Researcher: What surface of the target, a DUF3846 domain-containing protein from Staphylococcus, does this minibinder cover? Here are the starting sequences.

Target: MSYLKFDEDTLQLVEVEEHESETTLEFLYRELDCTLVNKVSCTNEIDIWVDDESLNTGNYNMIHTITNNKHPNSDTFILVGKLLFGTFNDEGDTIPLNEEQTRYVRNNITIESVSGNEYLAKMQSNNYNDGI

Starting binder: SREEIRELLRELLRNNSPLTPEDLERMRRFINENQRGGELTEEEIEEFSSQEIFSMALAMAFTGSSPPSYRLYRLRRR

Folding the sequences together gives this model.
Amino acid sequence: MSYLKFDEDTLQLVEVEEHESETTLEFLYRELDCTLVNKVSCTNEIDIWVDDESLNTGNYNMIHTITNNKHPNSDTFILVGKLLFGTFNDEGDTIPLNEEQTRYVRNNITIESVSGNEYLAKMQSNNYNDGI
Amino acid sequence: SREEIRELLRELLRNNSPLTPEDLERMRRFINENQRGGELTEEEIEEFSSQEIFSMALAMAFTGSSPPSYRLYRLRRR
């Protein structure tokens, strides 16, 4: 069982694990390179952990458009910065993904990543004037 | 207005500017005024994290999308 981290170099999801000497919170701080974390729901079972101070510091280097292909019309959203996928138990504790959940993320979650400046250029080049 | 929020977002992204509480409040107001089919209360909009507010404002300003209401309360999925 592992967490899935979006690797900023390869733009692929990679499996990562807590070290035996870490608490789960220390693991989140290490993987997200921050000291304040939050989560956003990806599915009913799967959360995405993020740096909760990323926007307060103006770090827009990675803007992700995230789509759940099982629900593409209603389940597309944006997150900024490093991304770490996990789940939870009945007590609400954060735990690694099982194999089924890992396959679900790999097969159904699309992540399109650009810089803030690339996002702006993309919006302008599409000539969004025609709207829909 | 949508164009005012677009300009705010352009300046933030172009200049790597910190997102201020005033910017967040402008985005929350924009979301509240421009939601369609969503049933977000002002209280619910106040509860969103800065990432969630930014996500909704960016999508609504540049794509015309409404935020999906179910995203807010996926915690009930337990």

Modeller: It covers a patch of strands, including target Ile78 and Val80, along with a short helix carrying Leu55, a loop carrying Tyr60 and a helix carrying Tyr119, Leu120 and Met123. The binder meets it with helices 1, 4 and 5 and nearby loops. All the structures and binding outcomes here are computed, not measured. Each variant is compared with the baseline, the best design up to that point.

Researcher: What happens with Arg71Leu in binder helix 5 and Arg78Tyr at the tail?

Modeller: The pair is predicted to be harmless, and the baseline stays. Arg71 forms a salt bridge with target Asp75, hydrogen bonds to the backbone of Ser41 and Cys42, and touches Phe77, while Arg78 rests on target Phe88. Neither replacement holds a contact, though binder Ser69 gains a hydrogen bond to Asp75. The arginines' contacts appear dispensable.

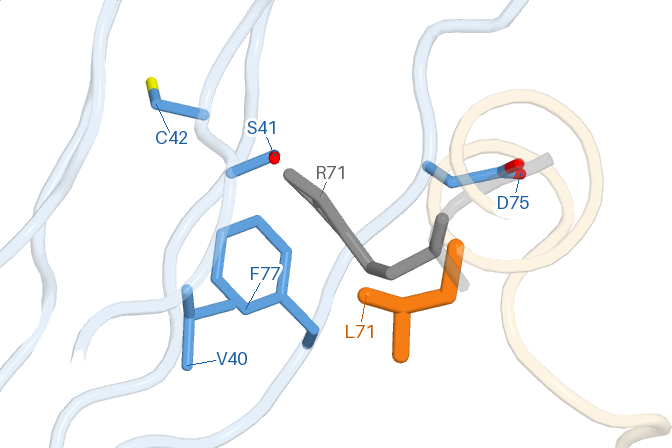
Arg71Leu near target Ser41, Cys42, Asp75 and Phe77, with the old side chain gray, the new one orange and target residues blue. These views use one predicted model apiece and draw its polar contacts as dashes; the description keeps to bonds found in a majority of the models.

Researcher: And Ala59Gln with Thr63Glu, both in helix 4?

Modeller: This variant is predicted to be helpful and becomes the baseline. Neither original residue keeps hold of the target. Gln59 hydrogen bonds to the backbone of target Thr76 and lies against Phe77 and Ile78, while Glu63 hydrogen bonds to Tyr119 and touches Met123. Longer polar side chains seem to span a gap the short ones leave open, though the credit cannot be divided between them.

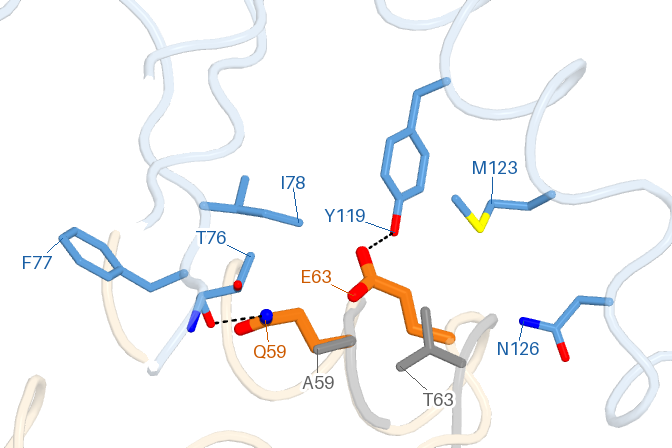
Ala59Gln and Thr63Glu with target Thr76, Phe77, Ile78, Tyr119 and Met123.

Researcher: How about Leu12Tyr in helix 1 with Tyr73Phe in helix 5?

Modeller: Together they are predicted to be harmful, so both are dropped. Leu12 leans on target Tyr60. Tyrosine there adds hydrogen bonds to Tyr60 and the Leu55 backbone, but binder Leu13 and Ser17 lose Tyr60, and Pro18 loses Thr57. The larger ring may disturb its neighbours. Position 73 has no lasting contact either way.

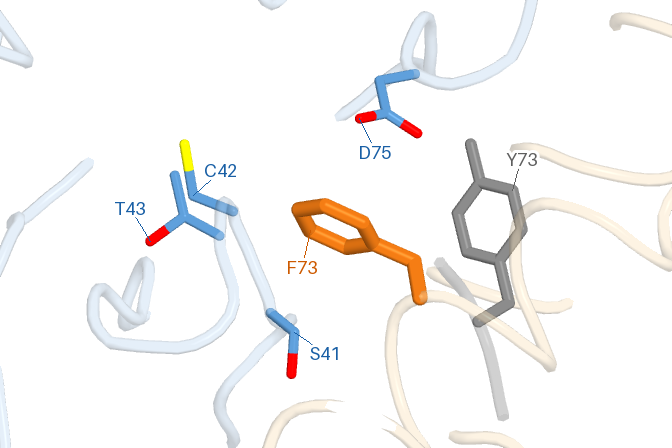
Tyr73Phe near target Ser41, Cys42, Thr43 and Asp75, with the old binder laid onto the new pose.

Researcher: What about Leu13Phe in helix 1 and Ser49Phe in the loop before helix 4?

Modeller: That is predicted to be very harmful, leaving no reliable binding arrangement. In the baseline, Leu13 nestles among target Tyr60, Ile63, Gly116 and Leu120, and Ser49 touches Asn38. A rigid aromatic ring could crowd either site.

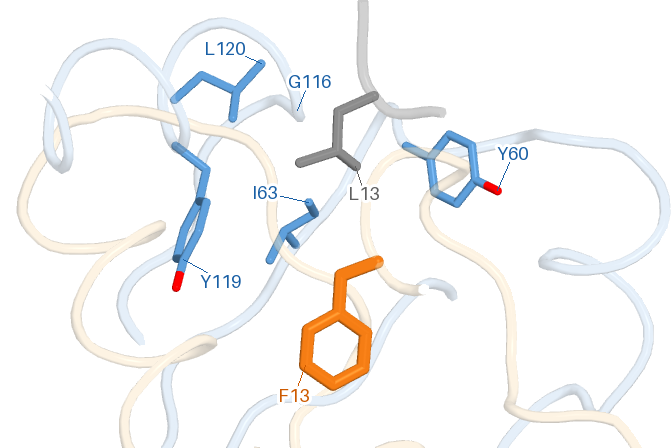
Leu13Phe among target Tyr60, Ile63, Gly116, Tyr119 and Leu120, laid onto the earlier pose.

Researcher: Suppose helix 1 takes Arg6Gln and Leu13Thr.

Modeller: The combination is predicted to be strongly harmful. Arg6 only grazes target Asp130, and Gln6 holds nothing. Thr13 keeps Tyr60 but loses Ile63, Gly116 and Leu120. A short, partly polar side chain probably underfills that hydrophobic hollow.

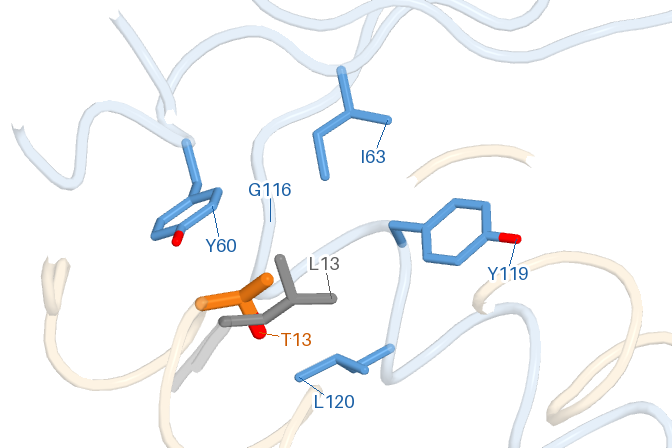
Leu13Thr with target Tyr60, Ile63, Gly116, Tyr119 and Leu120.

Researcher: And Ser49Leu in the loop, with Leu75Glu in helix 5?

Modeller: These are predicted to be very harmful, and the binder has no dependable placement. Leucine replaces the small serine beside target Asn38, which may matter. Leu75 has no regular target contact, but a charge there could upset the binder's own packing.

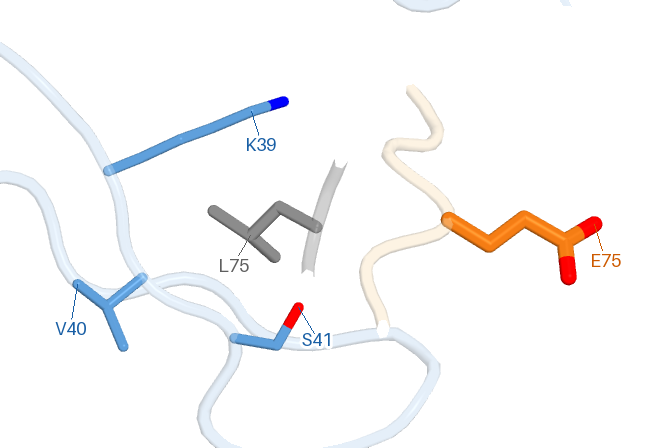
Leu75Glu near target Lys39, Val40 and Ser41, laid onto the earlier pose.

Researcher: What comes of Phe54Glu in helix 4 and Gly64Gln in the loop after it?

Modeller: The variant is predicted to be severely harmful, with no convincing complex. Phe54 sits against target Leu55, Tyr60 and Val80, a greasy surface where burying a carboxylate should be costly. Gly64 has no stable contact, although its flexibility could help the chain turn.

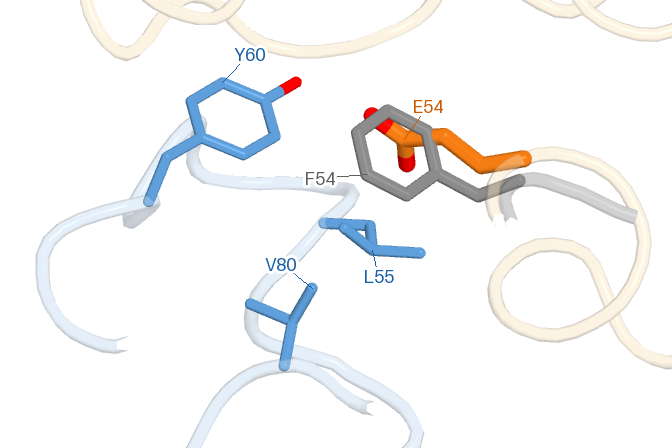
Phe54Glu against target Leu55, Tyr60 and Val80, laid onto the earlier pose.

Researcher: How do Ser49His and Pro68Tyr fare, in the loops on either side of helix 4?

Modeller: They are predicted to be very harmful, and the binder's position becomes uncertain. Ser49 touches target Asn38, while Pro68 only brushes Thr76. Three larger residues at 49 now share this outcome, suggesting that the loop needs something small, but each comes with another change.

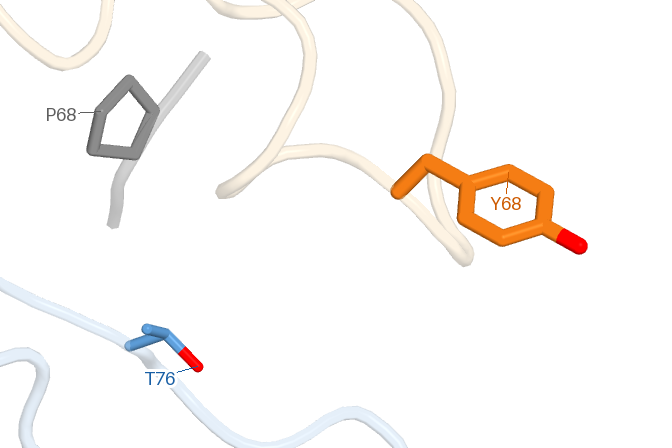
Pro68Tyr near target Thr76, laid onto the earlier pose.

Researcher: What if Leu12Tyr is paired with Glu52Phe in helix 4?

Modeller: This pairing is predicted to be strongly harmful, giving no trustworthy pose. In the baseline, Leu12 contacts target Tyr60 and Glu52 contacts Val40. The other Tyr12 variant suffers less, so Phe52 may add damage, perhaps by replacing a flexible, charged side chain with a stiff ring.

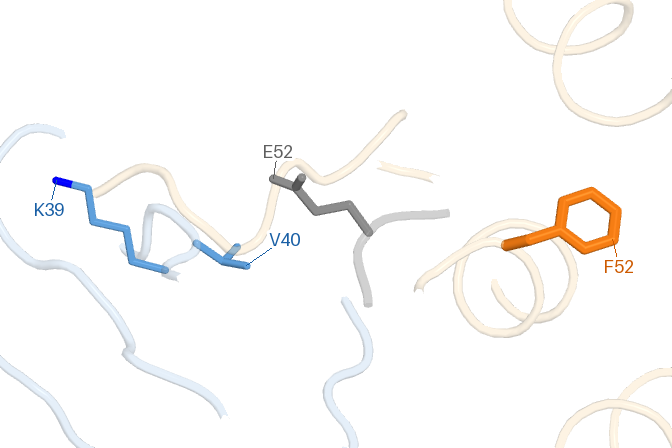
Glu52Phe near target Lys39 and Val40, laid onto the earlier pose.

Researcher: And Leu19Val, in the loop after helix 1, with Glu63Thr?

Modeller: The net effect is predicted to be harmless, and neither is kept. Like leucine, Val19 touches target Leu55 and shares a backbone hydrogen bond with it. Thr63 loses the bond to Tyr119 and hardly reaches Met123. Meanwhile binder Leu13 gains Tyr119, and Asn16 bonds to Tyr60 as Leu12, Leu13 and Ser17 let go of it. Gains and losses may cancel.

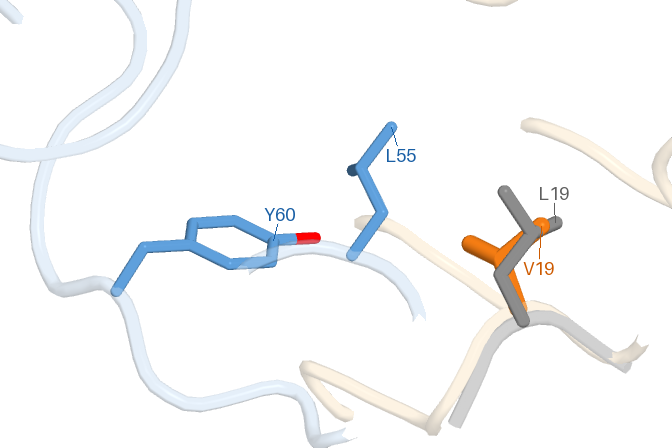
Leu19Val beside target Leu55 and Tyr60.

Researcher: What about Arg6Gln with Tyr73Lys?

Modeller: This too is predicted to be harmless, leaving the baseline as it is. Arg6 gives up its faint touch on target Asp130, and position 73 stays unengaged. Since Gln6 is tolerated here, Leu13Thr is the likelier cause of the earlier loss.

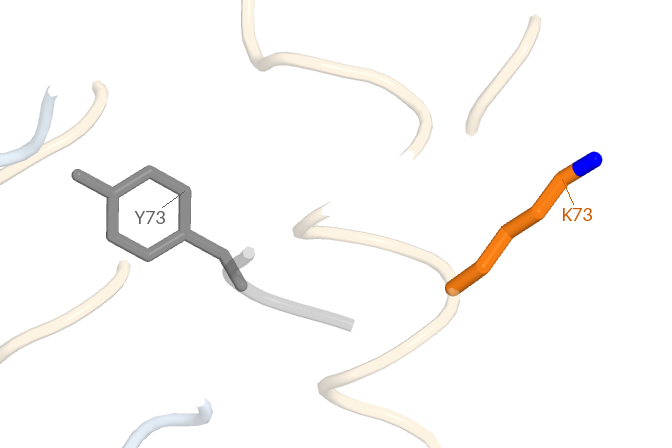
Tyr73Lys, with the old binder laid onto the new pose and no target residue near enough to draw.

Researcher: And Arg6Ser with Ser55Pro in helix 4?

Modeller: That variant is predicted to be severely harmful, with no credible docking. Arg6 is marginal to the interface, but Ser55 touches target Ile78 and hydrogen bonds to its backbone. Proline has neither a hydroxyl nor a backbone amide hydrogen, so it probably removes that bond and distorts the helix.

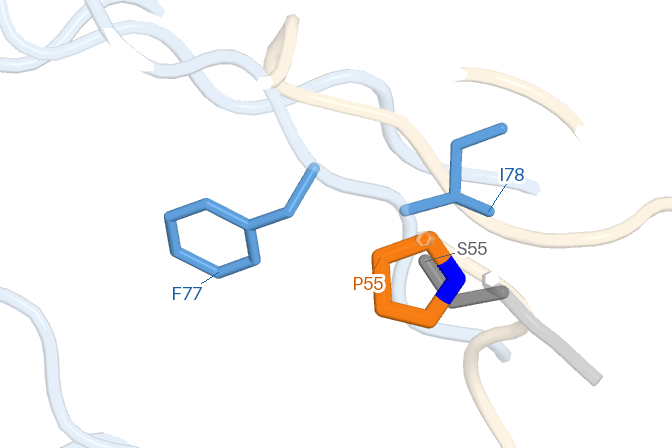
Ser55Pro beside target Phe77 and Ile78, laid onto the earlier pose.

Researcher: How does helix 5 take Leu72Lys and Tyr73Trp?

Modeller: They are predicted to be harmless, and are not carried forward. Position 72 loses target Phe77, and the previously unengaged position 73 picks it up. Binder Arg76 gains a hydrogen bond to Ser41 and a salt bridge with Asp47, while Phe62 loses Leu120. This helix seems to swap contacts with little consequence.

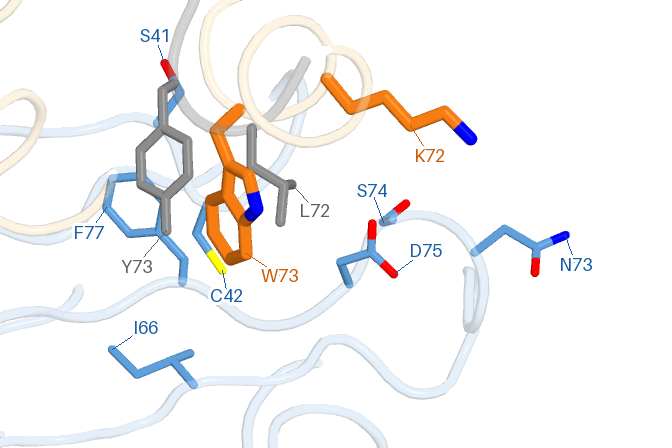
Leu72Lys and Tyr73Trp near target Ser41, Asp75 and Phe77, with the old binder laid onto the new pose.

Researcher: What of Leu58Pro in helix 4 and Arg76Lys in helix 5?

Modeller: The pair is predicted to be very harmful, and no reliable complex emerges. Leu58 bridges target Ile78 and Tyr119, whereas Arg76 has no persistent contact in the baseline. Proline is the likelier culprit, since it shrinks a hydrophobic contact and can kink the helix.

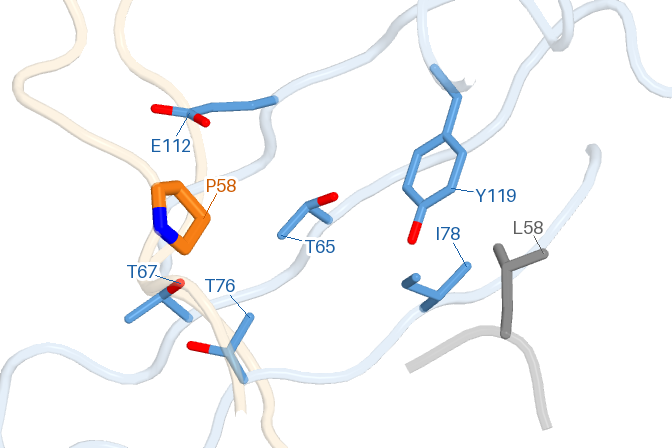
Leu58Pro near target Thr76, Ile78 and Tyr119, laid onto the earlier pose.

Researcher: Suppose Leu19Val comes with Tyr73Arg.

Modeller: This is predicted to be helpful, and both join the baseline. Val19 preserves the packing and backbone bond with target Leu55. Again binder Leu13 gains Tyr119, and Asn16 bonds to the Tyr60 backbone as Leu12, Leu13 and Ser17 loosen from Tyr60. That shift appears in both Val19 variants, and here Glu63 is retained, which may explain the gain. Arg73 holds no contact, but an indirect contribution remains possible.

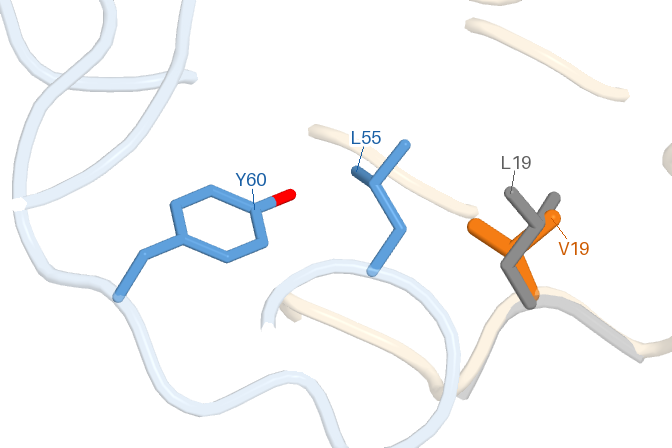
Leu19Val with target Leu55 and Tyr60.

Researcher: From there, what about Val19Ser and Ser55Arg?

Modeller: They are predicted to be strongly harmful. The binder shifts on the target. Ser19 keeps the backbone bond and adds hydrogen bonds to target Leu55 and Asn56, but loses the hydrophobic packing. Arg55 lies against Phe77 and Ile78 without serine's bond to the Ile78 backbone. The new polar contacts apparently cannot make up for the lost fit.

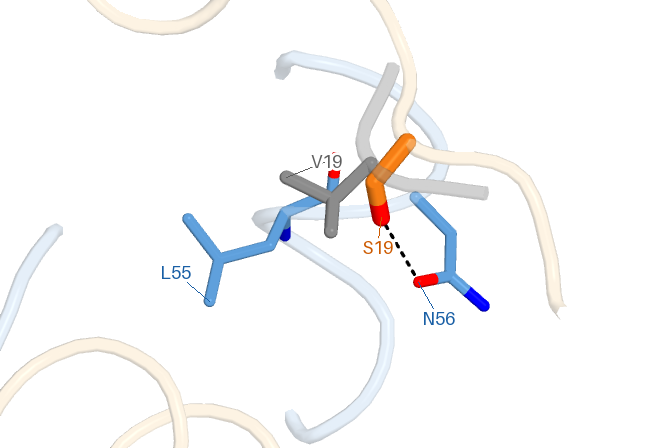
Val19Ser beside target Leu55 and Asn56.

Researcher: And Arg6Glu with Gln59Pro?

Modeller: These are predicted to be very harmful as well. Position 6 is unengaged before and after. Pro59 loses the hydrogen bond to the target Thr76 backbone and merely skims Ile78 and Tyr119, while binder Glu63 loses Met123. Proline probably deforms helix 4.

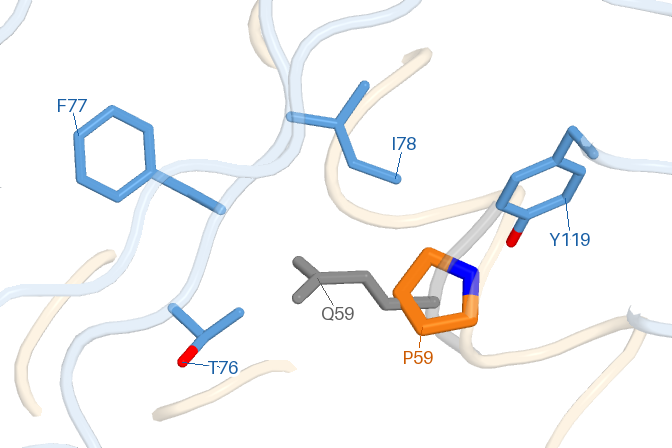
Gln59Pro near target Thr76, Phe77, Ile78 and Tyr119.

Researcher: What happens with Leu12Ile in helix 1 and Ser65Lys in the loop after helix 4?

Modeller: The variant is predicted to be helpful and becomes the baseline. Ile12 only grazes target Tyr60, as leucine does by now. Lys65 brushes Thr76, where serine holds nothing, and binder Phe62 gains Tyr119. These small differences do not clearly explain the improvement.

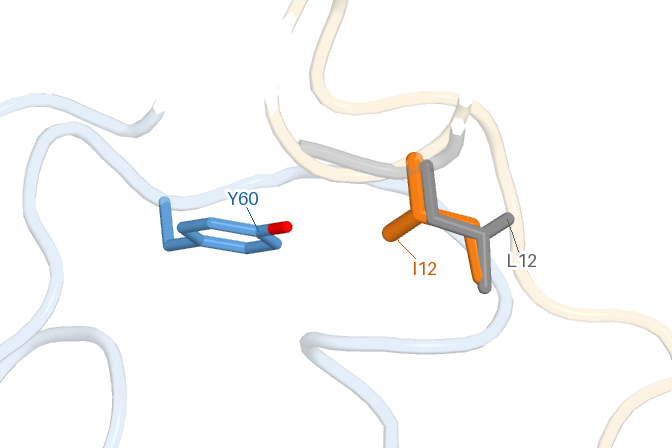
Leu12Ile beside target Tyr60.

Researcher: Which design is best overall?

Modeller: This baseline, carrying Leu12Ile, Leu19Val, Ala59Gln, Thr63Glu, Ser65Lys and Tyr73Arg. It is predicted to bind far better than the start, with a confidently modelled interface.

Its sequence: SREEIRELLREILRNNSPVTPEDLERMRRFINENQRGGELTEEEIEEFSSQEIFSMALQMAFEGKSPPSYRLRRLRRR

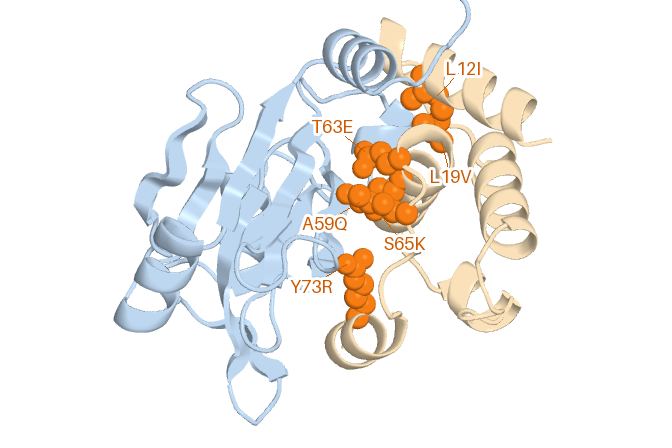
The final complex, with the target pale blue, the binder pale orange and side chains that differ from the start as orange spheres.

Researcher: So what does this target want from a binder?

Modeller: The predictions favor an intact helix 4 with hydrophobic side chains: Phe54 on target Leu55 and Val80, Leu58 on Ile78 and Tyr119, and Phe62 on Tyr119, Leu120 and Met123. Alongside them, binder Gln51, small Ser55 and Gln59 hydrogen bond to the target's strand backbone, and Glu63 to Tyr119. They also favor leucine at binder position 13, filling the hollow by target Ile63 and Leu120, and an aliphatic residue at 19 against Leu55. Positions 71 to 73 and the tail look tolerant.

Because the changes come in pairs, the cautions are inferences. The predictions disfavor proline in helix 4, charge at 54, bulky residues at 12, 49, 52 or 55, a ring or a short polar residue at 13, and trading hydrophobic packing for extra hydrogen bonds.